# Minibinder changes against bacterial RidA

The binder covered a patch of the bacterial enamine deaminase RidA made mostly of loops. Two stretches supplied much of this surface, offering hydrophobic side chains alongside exposed backbone and polar groups.

Target sequence: MKAIYLPDQPRPKGHYAPAMVHNNTVYVSGQLPVDKQGAIQLGTLEEQTELCLRNMEAVLKASGSDLQHVLKTTIYISDITYWPSVNEVYARIMGDHRPARAIVPAGPLHYGCLVEIECIAALSGN

Starting binder, 64 residues: QSLLEKMAAKGFSEKDVARAKDLYESSGGNFLPDPMDEKLDALGLSQEEKQRAYQALNFLANNQ

Here is the predicted structure of the unmutated complex.
């Protein structure tokens, strides 16, 4: 069992690792729309969704995986009305890959973020 | 519908709106969490009030 950290980014201050790897499976913590310096980016709903997915992709790659090996995605939104835009951005970025998915209206997210995304993936090359 | 009317419809008070505008002006479209938490703590906000301040800020940023 191995914790994954990104060497070019600050370690999380919370009680979590960016990802855990075990039995050829990657468990990625919820990603907020933060830049590489850890700043919350208050962009449009679409920009926040894309940044969450790009942050998730970076963690997957550091773990030996990628977006094409995602098995399950869970997307938390702070308002149900965000569902169509979030779905549209997600579909564009994931392309032809269609993992198991839930989009969940979760109420307020940390720091007022509109979207948070977590996933489970297989290691690539298996 | 004006930004103030949109924010009122979401349950934000005039105080929430004024604070969000001030925070947005001083921080722009991004912020580091710890310095922002410290700023809000210095204003005397409870945890519930901080959560509300973050929500108002994000709503304002997305409805400019």
């Amino acid at each position: 069992m191995k914790a994954i950290y990104l060497p070019d980014q600050p370690r999380p201050k919370g009680h979590y690792a960016p990802a855990m790897v075990h039995n050829n499976t990657v468990y990625v913590s919820g990603q907020l729309p933060v830049d590489k310096q850890g700043a919350i980016q208050l962009g449009t709903l679409e920009e926040q969704t894309e940044l969450c997915l790009r942050n998730m992709e970076a963690v997957l790659k550091a773990s030996g995986s990628d977006l094409q090996h995602v098995l399950k995605t869970t997307i938390y939104i702070s308002d149900i009305t965000y569902w169509p835009s979030v779905n549209e951005v997600y579909a564009r970025i994931m392309g032809d890959h269609r993992p198991a998915r839930a989009i969940v209206p979760a109420g307020p997210l940390h720091y007022g973020c509109l979207v948070e995304i977590e996933c489970i993936a297989a290691l690539s090359g298996n | 519908q004006s930004l103030l009317e949109k924010m009122a419809a979401k349950g934000f008070s005039e105080k929430d709106v004024a604070r969000a505008k001030d925070l947005y002006e001083s921080s722009g479209g991004n912020f580091l969490p710890d310095p922002m938490d410290e700023k809000l703590d210095a204003l005397g906000l409870s945890q519930e009030e901080k959560q509300r301040a973050y929500q108002a800020l994000n709503f304002l940023a997305n409805n400019q």

The target's I40 and L42 lay on one stretch, and P108, Y111 and L114 on the other, with K13 and the helical Q48 also in the site. All structures and effects of sequence changes described here came from computational prediction, not measurement. Each round was built on, and compared with, the best design so far, called the baseline.

## Round 1: N58Q

With N58Q, predicted binding deteriorated versus the baseline. In the binder's helix 4, N58 had rested against target L42, G112 and L114 and hydrogen-bonded to Q48 and the G112 backbone. Glutamine keeps the amide but extends it by one carbon. The variant could not be placed reliably, so contacts did not explain the loss. The starting design stayed.

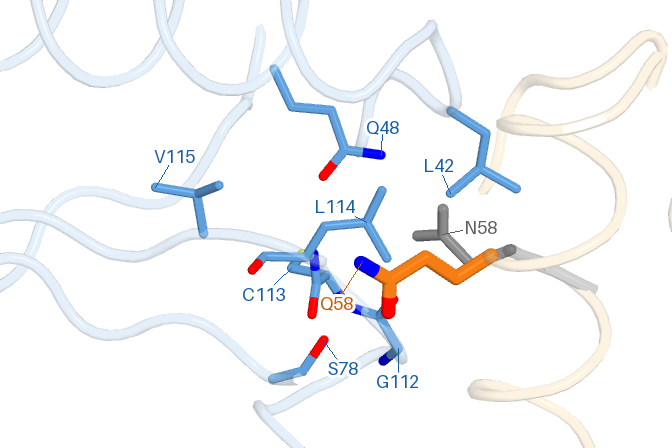
N58Q laid onto the earlier pose near target L42, Q48, G112 and L114, with the old side chain gray, the new one orange and target residues blue. Each close-up shows one of several predicted models, with close polar atoms joined by dashes; the description keeps to bonds found in a majority of the models.

## Round 2: F31Y and Y54S

Following F31Y and Y54S, the complex showed impaired predicted binding. The binder's loop residue F31 had paired its backbone with target I40 and nestled against I40, L42 and Y111, while Y54 in helix 4 leaned on Y111. Adding a hydroxyl to one ring or removing the other might have disturbed this hydrophobic cluster, but no dependable pose emerged. Neither change was kept.

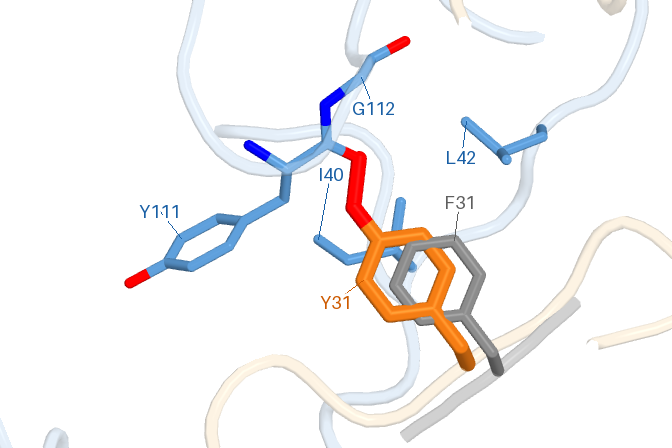
F31Y beside target I40, L42 and Y111.

## Round 3: D37Y and Y54K

The D37Y and Y54K variant was predicted to bind more weakly than the baseline. Binder D37, in helix 3, had only grazed target Y111, whereas Y54 lay against it. The pair added bulk at the first position and traded a ring for a flexible cation at the second. With the pose uncertain, their effects could not be separated, and both were dropped.

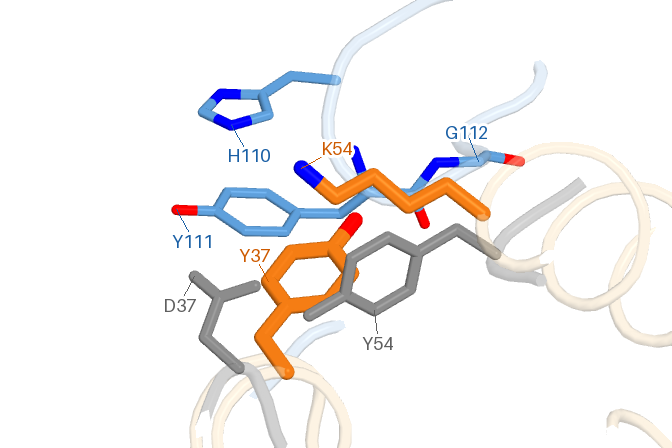
D37Y and Y54K laid onto the earlier pose near target H110, Y111 and G112.

## Round 4: Y54E and Q55K

Y54E with Q55K lowered predicted binding and was discarded. These helix 4 neighbours had contacted target Y111 and P108, respectively, and their charged replacements gave no trustworthy pose. Every variant lacking Y54 had fared worse, suggesting that its ring mattered, although each had carried a second change.

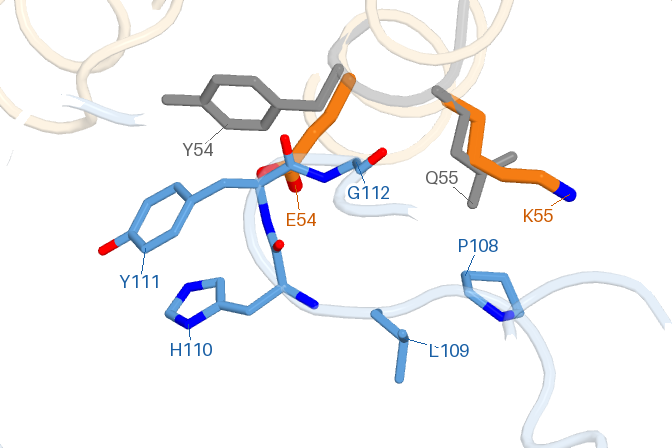
Y54E and Q55K laid onto the earlier pose near target P108, H110 and Y111.

## Round 5: M36A and A61V

After M36A and A61V, the modelled complex showed improved binding, and this design became the baseline. Binder position 36, in helix 3, had no persistent target contact with either residue. Position 61, in helix 4, only brushed target L42 before and after.

Elsewhere, binder D37 gained a hydrogen bond to target Y111, while binder K10 lost its salt bridge to target D79. A small shift in the binder's seating may have been responsible, but neither change could be credited alone.

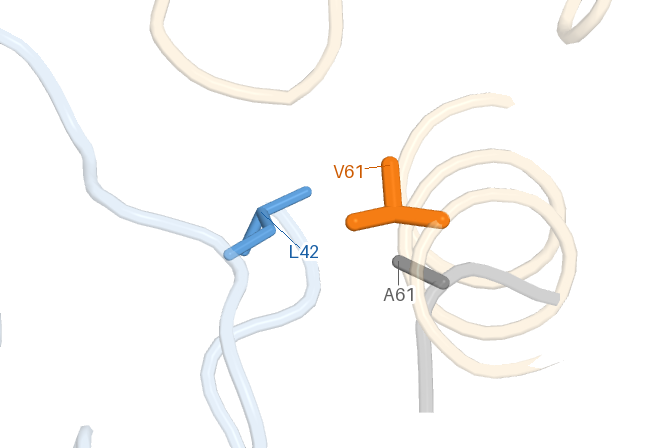
A61V next to target L42.

## Round 6: D34N and L57I

Against the new baseline, the D34N and L57I variant was expected to bind far more weakly. Binder D34, in helix 3, had formed a salt bridge with target K13, which neutral asparagine cannot do. L57, in helix 4, had pressed against target L42, and isoleucine moves the side chain's branch closer to the backbone. Lost charge or altered fit could each have hurt, but the pose was unresolved. Both were rejected.

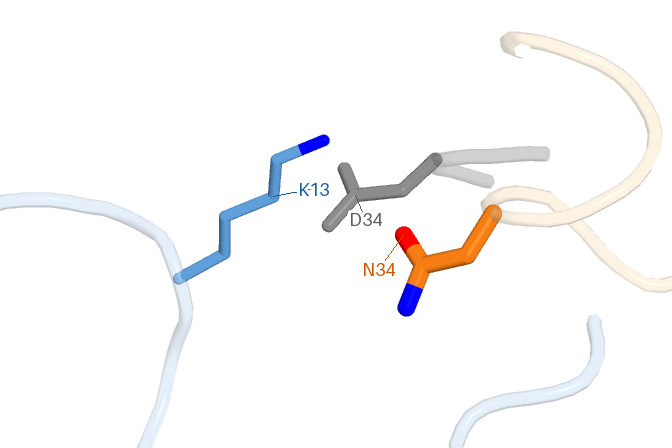
D34N next to target K13.

## Round 7: N58Q

N58Q, now alongside A36 and V61, improved predicted binding greatly and was carried forward. In this baseline, binder N58 touched target L42 and L114 and bonded to the G112 backbone, but no longer to Q48. Q58 kept the L42 and L114 contacts, lay against G112 and hydrogen-bonded to Q48 instead.

The longer side chain apparently reached a partner that asparagine had lost. Since the same change had hurt in round 1, its value evidently depended on the surrounding sequence.

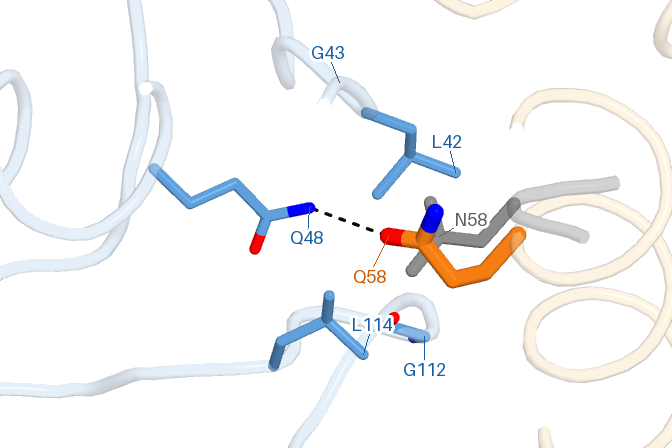
N58Q among target L42, G43, Q48, G112 and L114.

## Round 8: Q55M

Following Q55M, the complex showed severely impaired predicted binding, so Q55 stayed. Both side chains at this helix 4 position sat against target P108, leaving the drop unexplained by contacts. Methionine lacks glutamine's amide, so polarity may have mattered here.

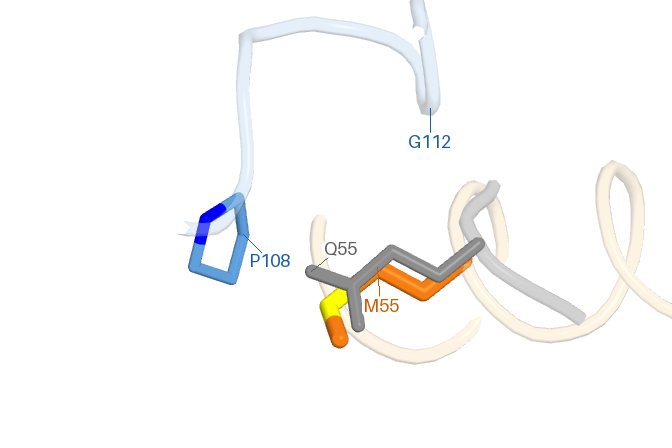
Q55M near target P108 and G112.

## Round 9: L4E and Q47E

The L4E and Q47E variant was predicted to bind more tightly and replaced the baseline. Binder position 4, in helix 1, made no lasting target contact either way. In helix 4, Q47 had made none, but E47 lightly touched target H110, and binder Q51 gained a hydrogen bond to that histidine. An acidic neighbour plausibly suited H110, though the two changes were never tested apart.

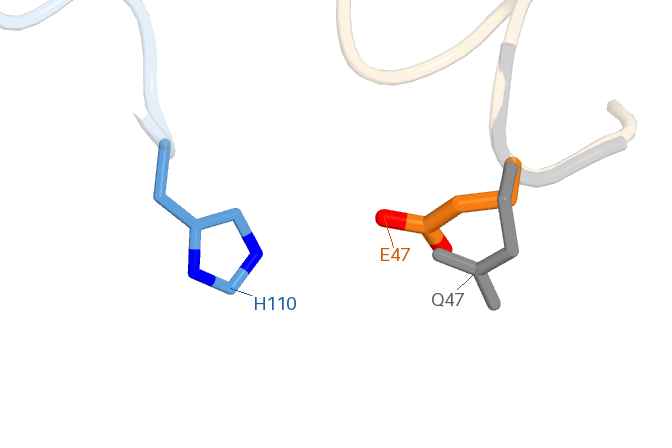
Q47E near target H110.

## Round 10: F31E

With F31E, computed binding deteriorated sharply, and no reliable pose remained. The binder's phenylalanine had sat among target I40, L42 and Y111. Glutamate probably removed that hydrophobic cover while placing a charge where it was costly to bury. F31 was retained.

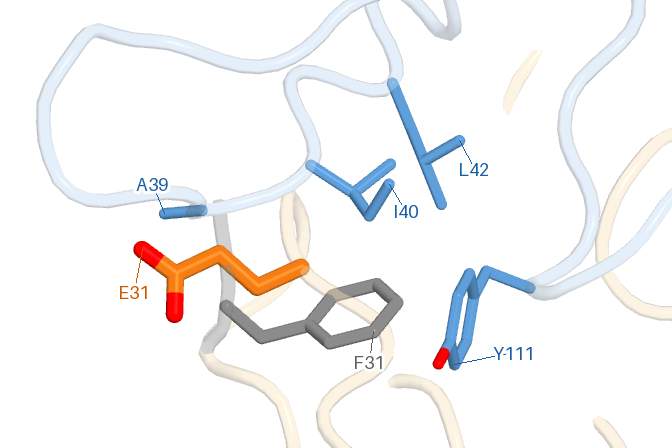
F31E among target A39, I40, L42 and Y111.

## Round 11: V61I

After V61I, predicted binding was essentially unchanged. The binder's larger side chain turned a glancing touch on target L42 into firm contact, and binder Q58 gained a hydrogen bond to the target's G43 backbone. These additions brought no clear benefit, so V61 stayed.

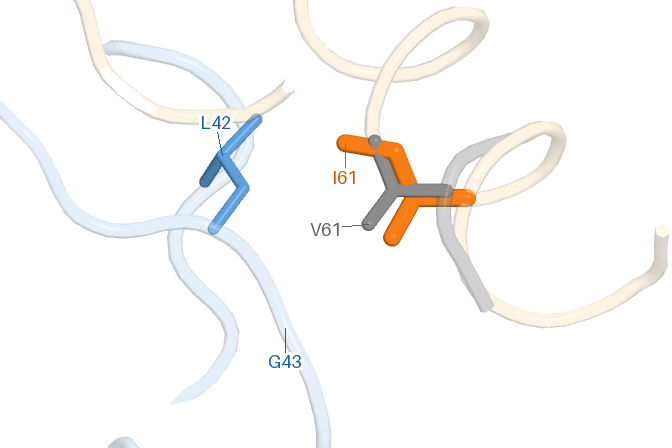
V61I beside target L42 and G43.

## Round 12: F31V and P33M

The F31V and P33M variant bound more weakly than the baseline in the prediction and was set aside. Binder V31 kept the backbone bond to target I40 and the L42 contact, but lost the ring's packing with I40 and Y111. In helix 3, M33 kept proline's contacts with I40 and Y111, reached target V34 and formed a backbone bond with G38.

Binder Y24 and V61 settled against target L42, and Y54 against I40. However, binder G29 lost its backbone bond to L42, N30 its packing with target Q41, and Q58 its contact with L114. The rearrangement seemed to cost more than it gained.

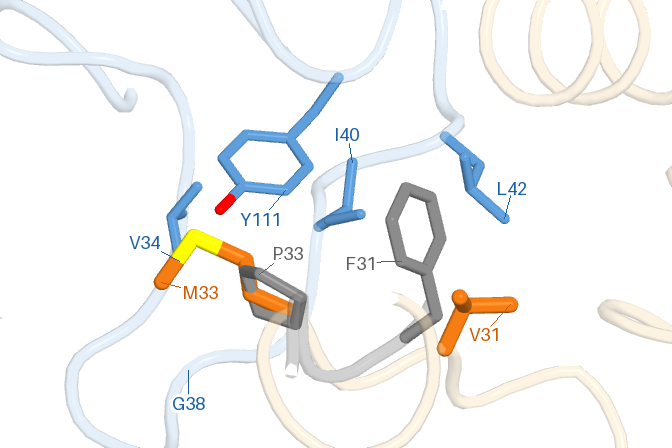
F31V and P33M among target V34, G38, I40, L42 and Y111.

## Round 13: L57M

L57M reduced predicted binding and was not kept. Binder M57 met target L42 as leucine had, and V61 made fuller contact there too, so the contacts gave no clear reason. Leucine's branched, less flexible shape may simply have fitted better.

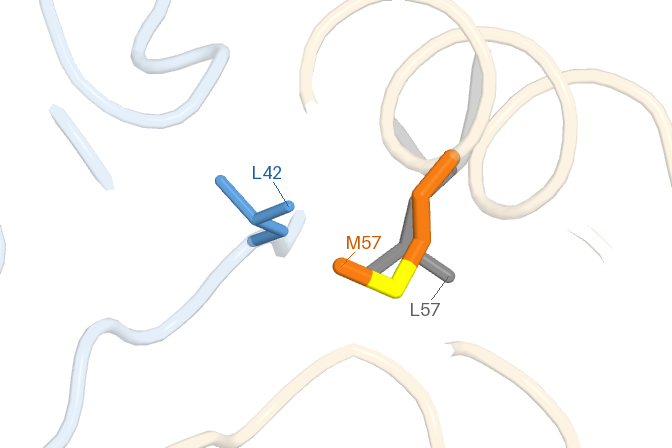
L57M against target L42.

## Round 14: D37N and E47D

Following D37N and E47D, modelled binding was greatly impaired, and both were dropped. Binder D37 had lain against target Y111 and hydrogen-bonded to it, while E47 skimmed H110. Neutralising the first may have weakened that bond, and shortening the second may have withdrawn its charge from H110. The model found no convincing pose to test either idea.

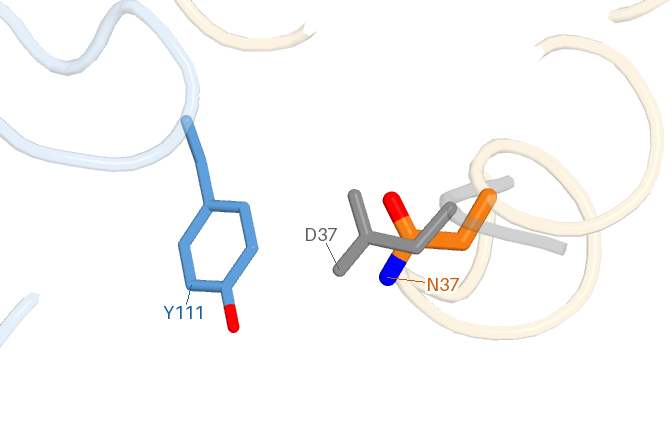
D37N next to target Y111.

## Round 15: N62Y

The N62Y variant was expected to bind far more weakly, so N62 remained. Near the end of the binder's helix 4, asparagine had hydrogen-bonded to the target's G43 backbone. Tyrosine held no stable target contact, and binder D37 lost its packing with target Y111. The ring was probably too bulky to replace a small amide against this loop.

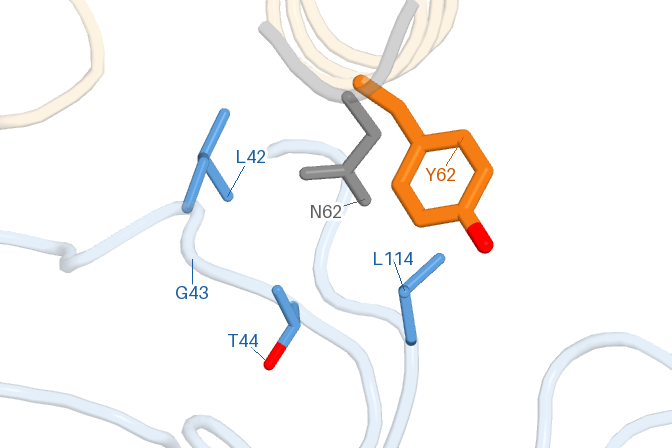
N62Y near target L42, G43, T44 and L114.

## Round 16: N30M and P33S

With N30M and P33S, predicted binding fell steeply, and the baseline stood. The binder's loop residue N30 had contacted and hydrogen-bonded to target Q41, whereas M30 merely brushed I40, Q41 and L42. Binder S33 lost proline's contacts with target I40 and Y111. Both losses could have contributed, as could added flexibility without proline.

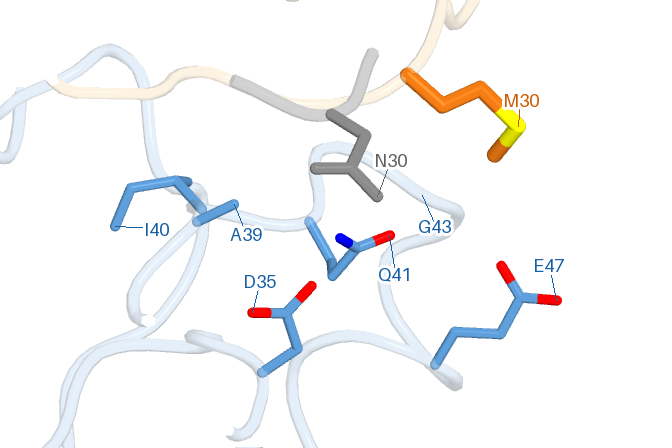
N30M near target I40 and Q41.

## The final design

The best design came from round 9 and carried L4E, M36A, Q47E, N58Q and A61V. It was predicted to bind far better than the start, with a confidently modelled interface.

Final sequence: QSLEEKMAAKGFSEKDVARAKDLYESSGGNFLPDPADEKLDALGLSEEEKQRAYQALQFLVNNQ

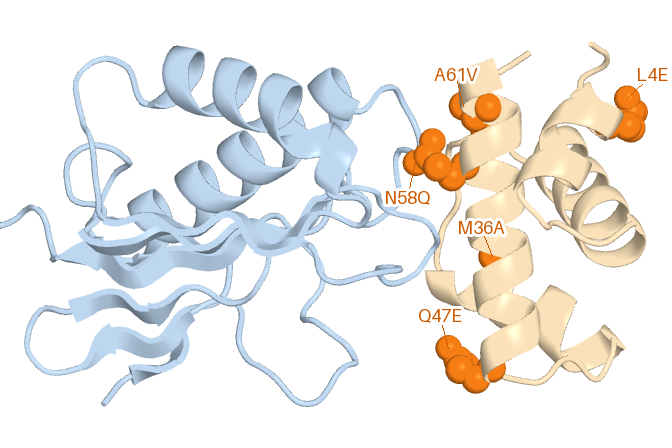
The final complex, with the target pale blue, the binder pale orange and side chains that differ from the start as orange spheres.

## What this target wants

The predictions favored hydrophobic cover over target I40, L42 and Y111, supplied by the binder's aromatic F31 and Y54 and aliphatic P33 and L57. Backbone bonds from binder G29 and F31 to target L42 and I40 aligned the loop.

Around this core, they favored well-placed polar groups: binder N30 at target Q41, Q51 at H110, Q55 beside P108, N62 at the G43 backbone and, once A36 and V61 were present, Q58 at Q48. Acidic binder D34, D37 and E47 faced target K13, Y111 and H110, although they were tested only in paired changes.

The predictions argued against charge at binder position 31, methionine at 55 or 57, and a bulky ring at 62. Extra contact with target L42 did not by itself improve predicted binding.